The starting design was a 67-residue minibinder, modeled with its first two helices and part of its fourth resting against a TIGR01244 family phosphatase from Hyphomicrobiales, or possibly one domain of that protein.

Target: MFFFRGSKPSIRKIDDRCSISGQIGVDDVKAIAEAGFKAIVCSRPDNEQSGQPAFADIAREARKHGLAAAHIPVSGFLTQSQAMRFRETMDAVDGPVLVYCLSGARAASLYSTYRK

Starting binder: DEDFDFFYEANLRELNMLSKAIDYFYKYGKDDKNLDEKIKKFIKKFGFKDEKFIEKAIKVIKDFLNQ

Predicted structure:
Amino acid sequence: MFFFRGSKPSIRKIDDRCSISGQIGVDDVKAIAEAGFKAIVCSRPDNEQSGQPAFADIAREARKHGLAAAHIPVSGFLTQSQAMRFRETMDAVDGPVLVYCLSGARAASLYSTYRK
Amino acid sequence: DEDFDFFYEANLRELNMLSKAIDYFYKYGKDDKNLDEKIKKFIKKFGFKDEKFIEKAIKVIKDFLNQ
């Protein structure tokens, strides 16, 4: 008899270019690629919580599946520099992008600066 | 998406408040029966006073927490 621990991250589609989610794991990356995403952008700094998957590990798995990966960490207030980096990242990707952080909120904030 | 439209129209100060509030209550606040009051206090601590804005912000924050 099997039992599961934890649940898959909740992915919320915003539009054809962007979906947002909370923290993902390395094991989620294959399904993200199979869903048709072309890139994963992490807006969460490494080491915010004990046991947090490192961005480098997510990025390594993403590369195995042909996904681009970028790290635009937001630890305090969202800055114009971070928004500019995010715009450059989005403009470099042709297709849908998954942007994640702890809860998805920083991801939503970053994407809102792109659509303006 | 009404929640994202709120984010879309927000200025940088408002975006920072929303992100911090959602992350804070994501960890500890989802099931609190006094959640609306606690969110309102959080928003006011950031210096927001417009009650119409505050009411919309509470709704957006709660919708994010309940996804």

The binder's first helix laid F4, F7 and Y8 along the target helix running through A108, S112 and R115, while the nearby binder residues D1 and D3 formed salt bridges with target R12. The second helix stretched from the target's F77 and L78 loop, past A105, to L102 and S103. From the fourth helix, F64 reached target I20 and A105.

All structures and effects on binding described here came from computation, not experiment. Each mutant was compared with its parent, the best design up to that point. Swaps always refer to binder residues.

The first mutant, L12I, altered a leucine in the second helix that lay against target L78. With this swap, predicted affinity stayed about the same, and the parent was kept. The isoleucine only grazed L78, and binder N16 stopped packing against that residue too. An isomer of leucine was apparently an adequate substitute despite the looser fit.

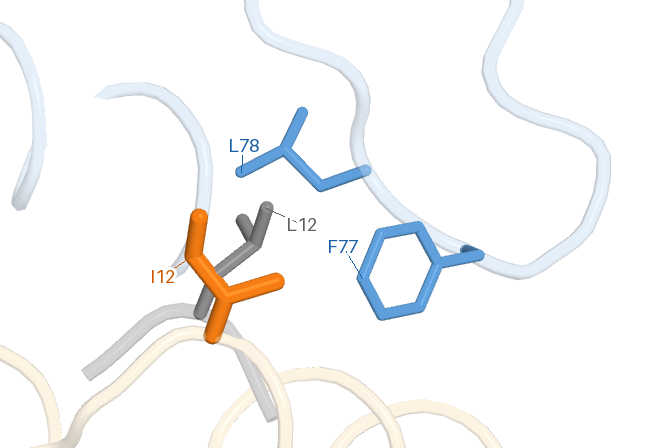
L12I beside target F77 and L78, with the old side chain in gray, the new one in orange and target residues in blue. Each close-up shows one of several predicted models, with close polar atoms joined by dashes; the description keeps to bonds found in a majority of the models.

Next came Q67N, at the binder's C-terminus, where the glutamine brushed target S10. This swap left modeled binding essentially alone and was not adopted. The shorter amide brushed S10 in the same way, so there was probably little to gain or lose.

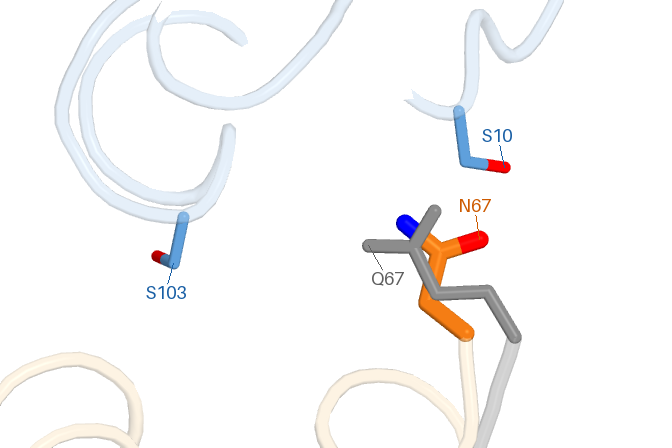
Q67N with target S10 and S103.

F64K replaced the fourth-helix ring that rested on target I20 and A105. Modeling suggested that the binder lost much of its affinity, and the swap was discarded. The mutant could not be placed reliably on the target. A flexible, charged lysine was probably a poor cover for this nonpolar patch.

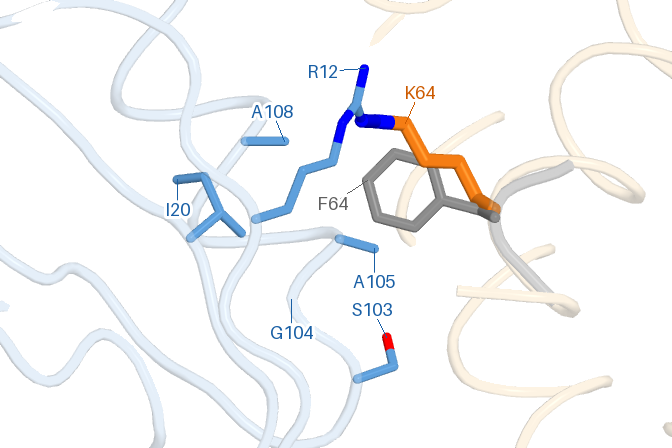
F64K among target I20, G104, A105 and A108.

E9Q removed a charge from a first-helix position that had no lasting contact with the target. The model put affinity about where it had been, so the parent stood. The glutamine did not engage the target either, consistent with a position outside the interface.

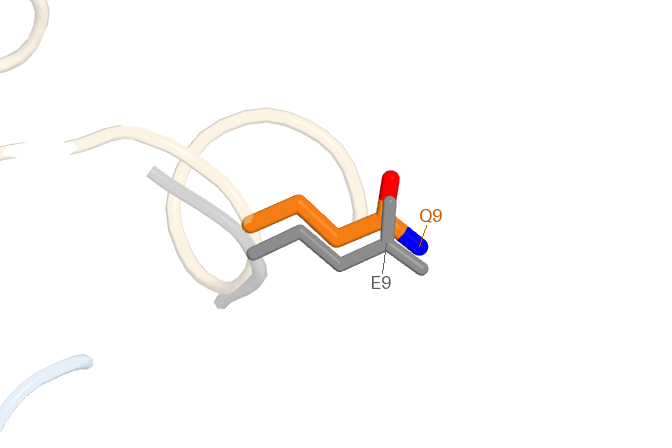
E9Q, with no target residue near enough to be drawn.

L15H changed a second-helix leucine that leaned on target S109. What it produced was weaker predicted binding, and it was dropped. The histidine stayed against S109 and formed a hydrogen bond with it, but binder S19 lost its own bond to that serine. Elsewhere in the binder, N16 stopped packing against target L78, Y8 shifted from target R115 to S112, and K27 reached target Q49. The polar ring seems to have traded one hydrogen bond for another while unsettling its neighbors.

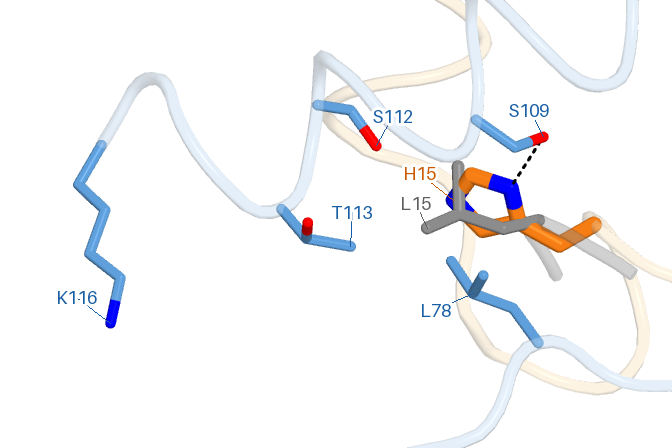
L15H near target L78, S109, S112 and T113.

F7T+S19D+F64Y changed three interface residues together. F7 had covered target A108 and S109, S19 had touched A105 and hydrogen-bonded to S109, and F64 had rested on I20 and A105. With this combination, predicted affinity fell sharply, and the parent remained. No dependable complex emerged. A lost ring, a charge near A105 or an extra hydroxyl near I20 could each have been costly, but their effects could not be separated.

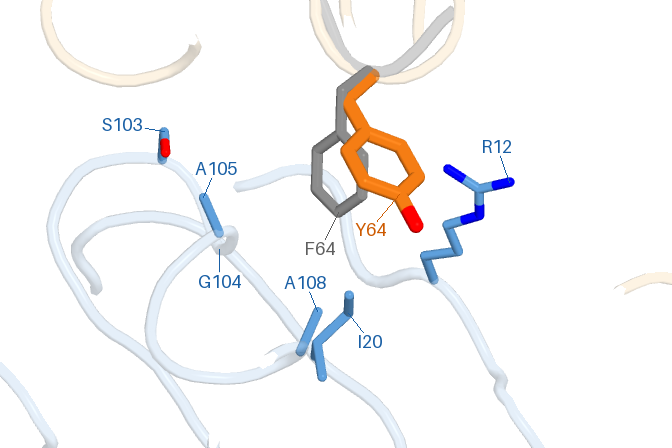
F64Y, overlaid on the parent's pose, with target I20, G104, A105 and A108.

S19F put a large ring in place of that same second-helix serine, which touched target A105 and bonded to S109. The swap improved modeled binding, and this mutant became the parent. The hydrogen bond was gone, but the phenylalanine reached target V74, F77, L78 and R106 as well as A105. The serine had probably left a largely hydrophobic pocket underfilled, and filling it was worth more than the bond.

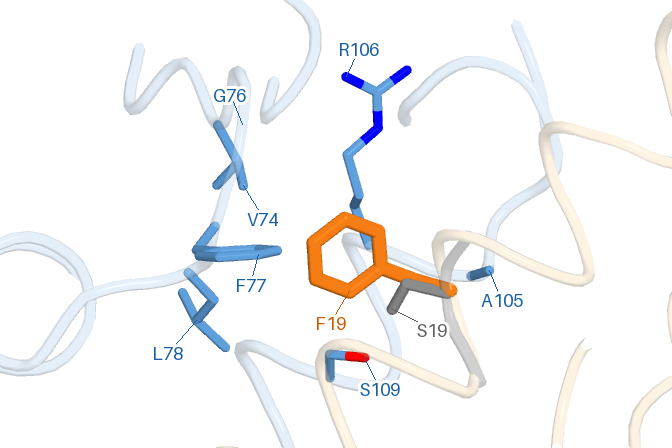
S19F among target V74, F77, L78, A105, R106 and S109.

Y8L exchanged a first-helix tyrosine that lay along target R115 and K116. Modeling suggested that the binder gained affinity, and the swap was carried forward alongside S19F. The leucine settled against target S112 and R115, while binder Q67 picked up a hydrogen bond to target R12. A more compact nonpolar side chain may have sat better on the target helix, although the contacts did not establish the cause.

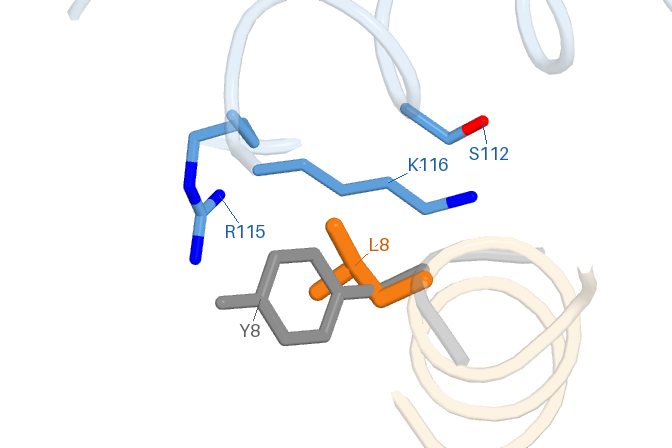
Y8L beside target S112, R115 and K116.

F4D+F64T+Q67E altered both ends of the binder. In the parent, F4 nestled among target I14, A108, Y111 and S112, F64 covered I20, G104, A105 and A108, and Q67 lay against R12 and bonded to it. The model put affinity far lower than before, and the mutant was rejected. Its position on the target was uncertain. Stripping two aromatic rings from largely nonpolar surfaces was a plausible cause, though no swap here was tested alone.

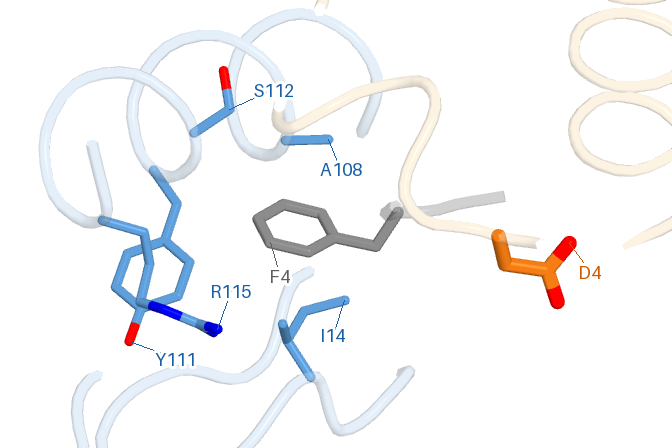
F4D, superimposed on the parent's pose, with target I14, A108, Y111, S112 and R115.

F19S returned serine to the position where phenylalanine touched target V74, F77, L78, A105 and R106. The result was weaker predicted binding, so F19 stayed. The serine recovered its hydrogen bond to S109 but, of the ring's partners, kept only A105. Binder K20 also lost a bond to the backbone of target G76, while binder D3 moved against target R12. The reversal supported the idea that filling the pocket mattered, now with L8 present too.

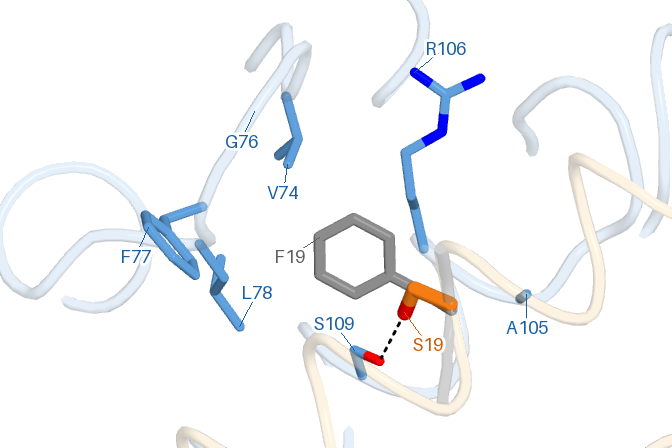
F19S with target V74, F77, L78, A105, R106 and S109.

L15N placed a small amide where leucine leaned on target S109. With this swap, predicted affinity dropped steeply, and it was set aside. The model found no convincing way to dock the mutant. Both polar replacements at this position had now fared worse than leucine, suggesting that its hydrophobic bulk helped to seat the helix.

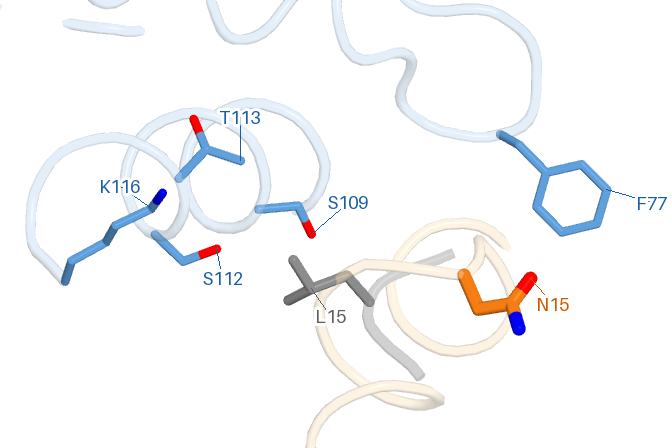
L15N near target S109, S112, T113 and K116.

A10N+R13P+D63N combined swaps in a loop and two helices. A10, between the first and second helices, bonded through its backbone to target K116, whereas R13 in the second helix and D63 in the fourth had no persistent partner on the target. The combination improved modeled binding and became the new parent, retaining L8 and F19.

N10 kept the backbone bond, and P13 and N63 stayed clear of the target. Binder L8 gained a backbone bond to K116 and binder L12 reached target Q80, while the binder's L15 and Q67 lost their contact with S109 and bond to R12, respectively. Proline near the start of a helix can steady the preceding turn, which may have helped, but no individual swap could be given the credit.

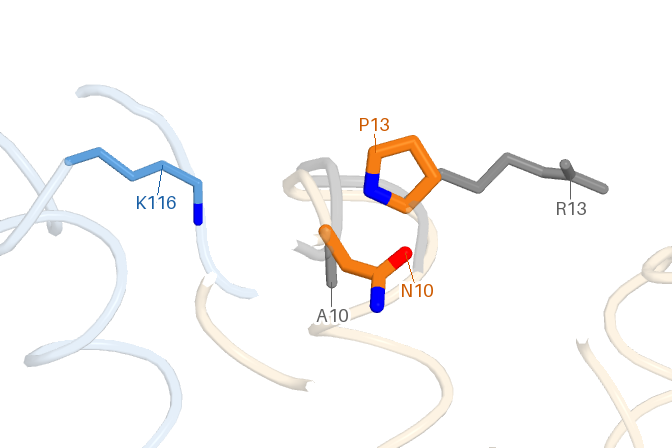
A10N and R13P, shown with target K116.

D23V replaced a second-helix aspartate that touched target L102, hydrogen-bonded to S103 and formed a salt bridge with R106. Modeling suggested a large loss of affinity, and the parent was retained. No trustworthy binding geometry was found. Valine could supply neither polar interaction, which probably made it a poor partner for the serine and arginine.

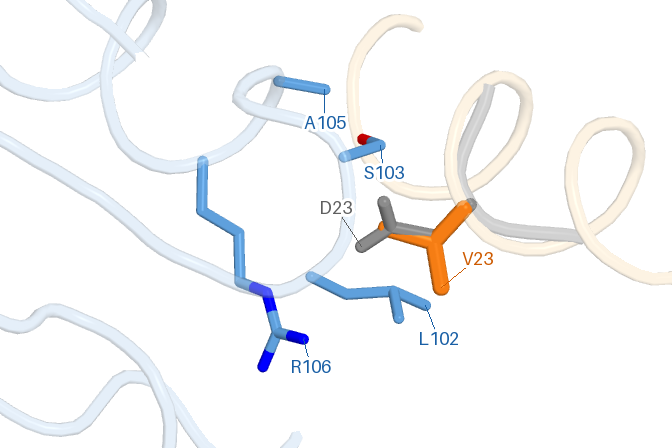
D23V, laid onto the parent's pose, with target L102, S103, A105 and R106.

F19Q substituted a long amide for the ring, which in this parent contacted target V74, L78, A105 and R106. The model left affinity far below the parent's, and the swap was not kept. The glutamine hydrogen-bonded to S109 and the backbone of G76 and still touched A105 and R106, but it missed V74 and L78. Binder L8 lost its bond to target K116, and binder L12 and F46 parted from target Q80 and F77, respectively. New hydrogen bonds apparently could not replace the hydrophobic packing.

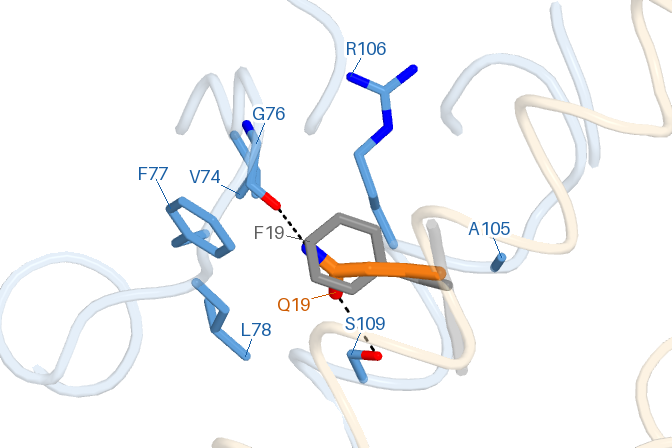
F19Q among target V74, G76, L78, A105, R106 and S109.

N11L+F19Q+K30Y joined that glutamine to two swaps in binder loops. N11 had only skimmed target K116, K30 had no regular target contact, and F19 occupied the pocket by target V74 and L78. What the trio produced was much weaker predicted binding, and it too was discarded. Neither L11 nor Y30 engaged the target, and Q19 made the same contacts as before. Binder L8 again lost its bond to K116, and binder D23 slipped off target L102. F19Q alone had been enough for a large loss, so it was the likely cause.

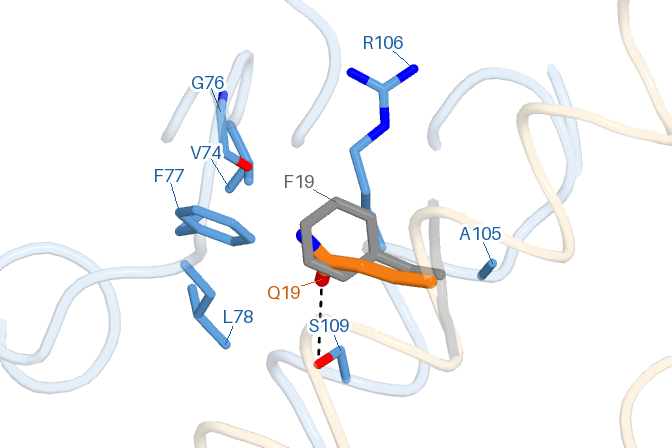
F19Q in the triple mutant, with target V74, G76, L78, A105 and R106.

N16G removed a second-helix side chain that lay against target F77 and L78 and hydrogen-bonded to the L78 backbone. With this swap, predicted affinity decreased greatly, so N16 remained. The mutant had no well-defined placement. Glycine offered nothing with which to grip the target loop and may also have loosened the helix.

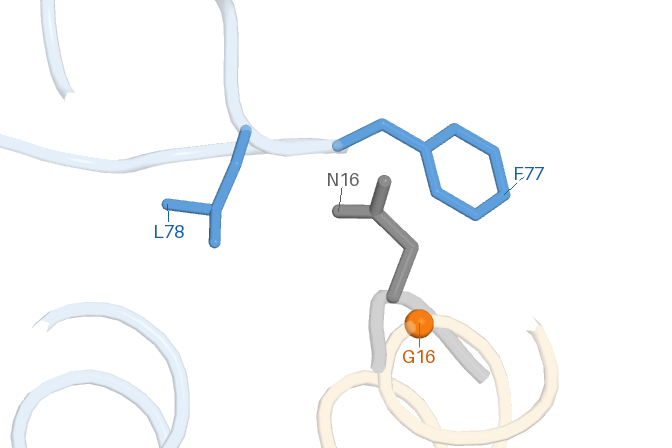
N16G beside target F77 and L78.

N16S+D23A+D31K shortened both the asparagine holding the target's F77 and L78 loop and the aspartate paired with target S103 and R106. It also reversed the charge of D31, a loop residue outside the interface. The combination greatly worsened modeled binding and was abandoned. No credible complex was obtained. This agreed with the single swaps at positions 16 and 23, although the share of each change was unknown.

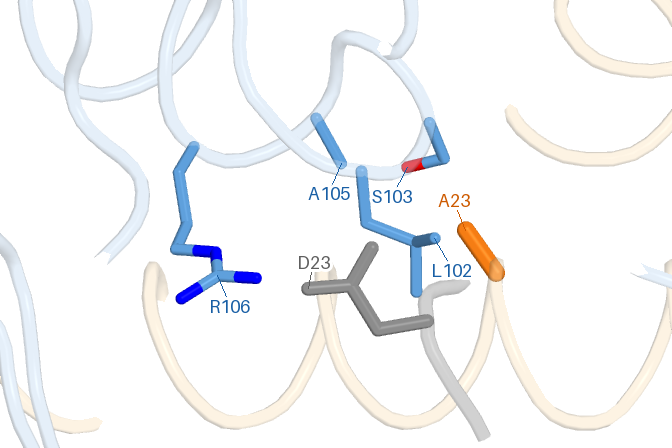
D23A, overlaid on the parent's pose, with target L102, S103 and R106.

L12W enlarged the leucine that now sat against target L78 and Q80. Modeling suggested that the binder lost a great deal of affinity, and leucine was kept. The mutant could not be docked with confidence. Since isoleucine had been tolerated in an earlier parent, the site probably accepted aliphatic side chains of that size but lacked room for an indole.

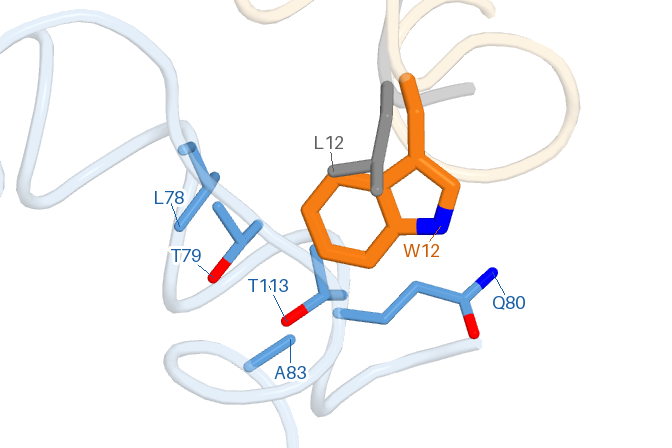
L12W, superimposed on the parent's pose, near target L78, T79, Q80 and T113.

F19D introduced a carboxylate where the ring met target V74, L78, A105 and R106. The model put affinity much lower than before, and the parent stood. No reliable bound arrangement appeared. Despite the nearby arginine, burying a charge among nonpolar residues was probably costly, in keeping with serine and glutamine also falling short of phenylalanine.

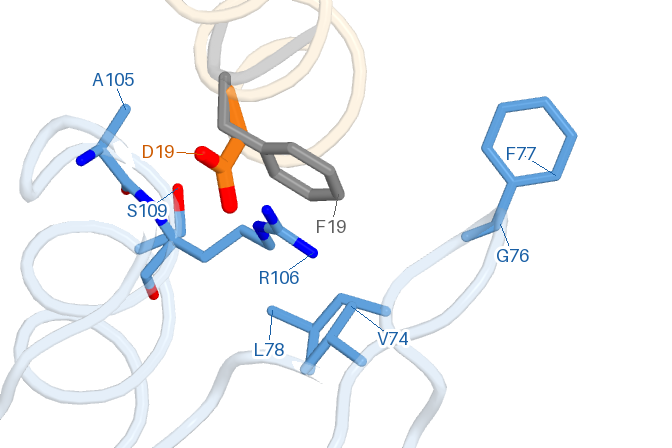
F19D, laid onto the parent's pose, with target V74, L78, A105 and R106.

The best design overall was therefore Y8L+A10N+R13P+S19F+D63N. Its interface was modeled with confidence, and its predicted binding was far better than that of the starting design.

Final binder: DEDFDFFLENNLPELNMLFKAIDYFYKYGKDDKNLDEKIKKFIKKFGFKDEKFIEKAIKVIKNFLNQ

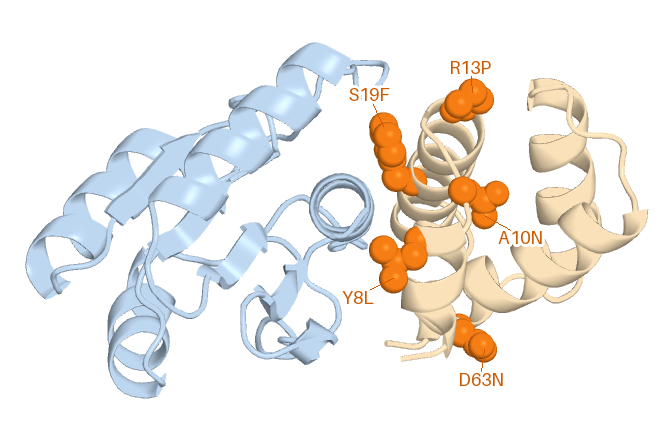
The final complex, with the target in pale blue, the binder in pale orange and side chains that differ from the start as orange spheres.

The predictions favored a binder that covered the target's nonpolar patches while preserving a few well-placed polar contacts. At binder position 19, phenylalanine suited the pocket formed by target V74, L78, A105 and R106 better than any polar residue tried. Binder F64 was favored over lysine on target I20 and A105, and leucine over tyrosine at binder position 8, beside target S112 and R115. Binder F4 and F7 also covered that target helix, though they were changed only in combinations. Position 12 favored a medium aliphatic side chain next to target L78, and position 15 favored leucine, even though its direct contact had faded in the final model.

The polar residues to preserve were binder N16, bonded to the backbone of target L78, and binder D23, paired with target S103 and R106. The salt bridges from binder D1 and D3 to target R12 persisted but went untested, while conservative swaps at positions 9 and 67 made little difference. The predictions argued against charges on the nonpolar patches, polar residues at position 15, tryptophan at position 12, loss of the N16 or D23 side chain, and giving up hydrophobic packing at position 19 for extra hydrogen bonds.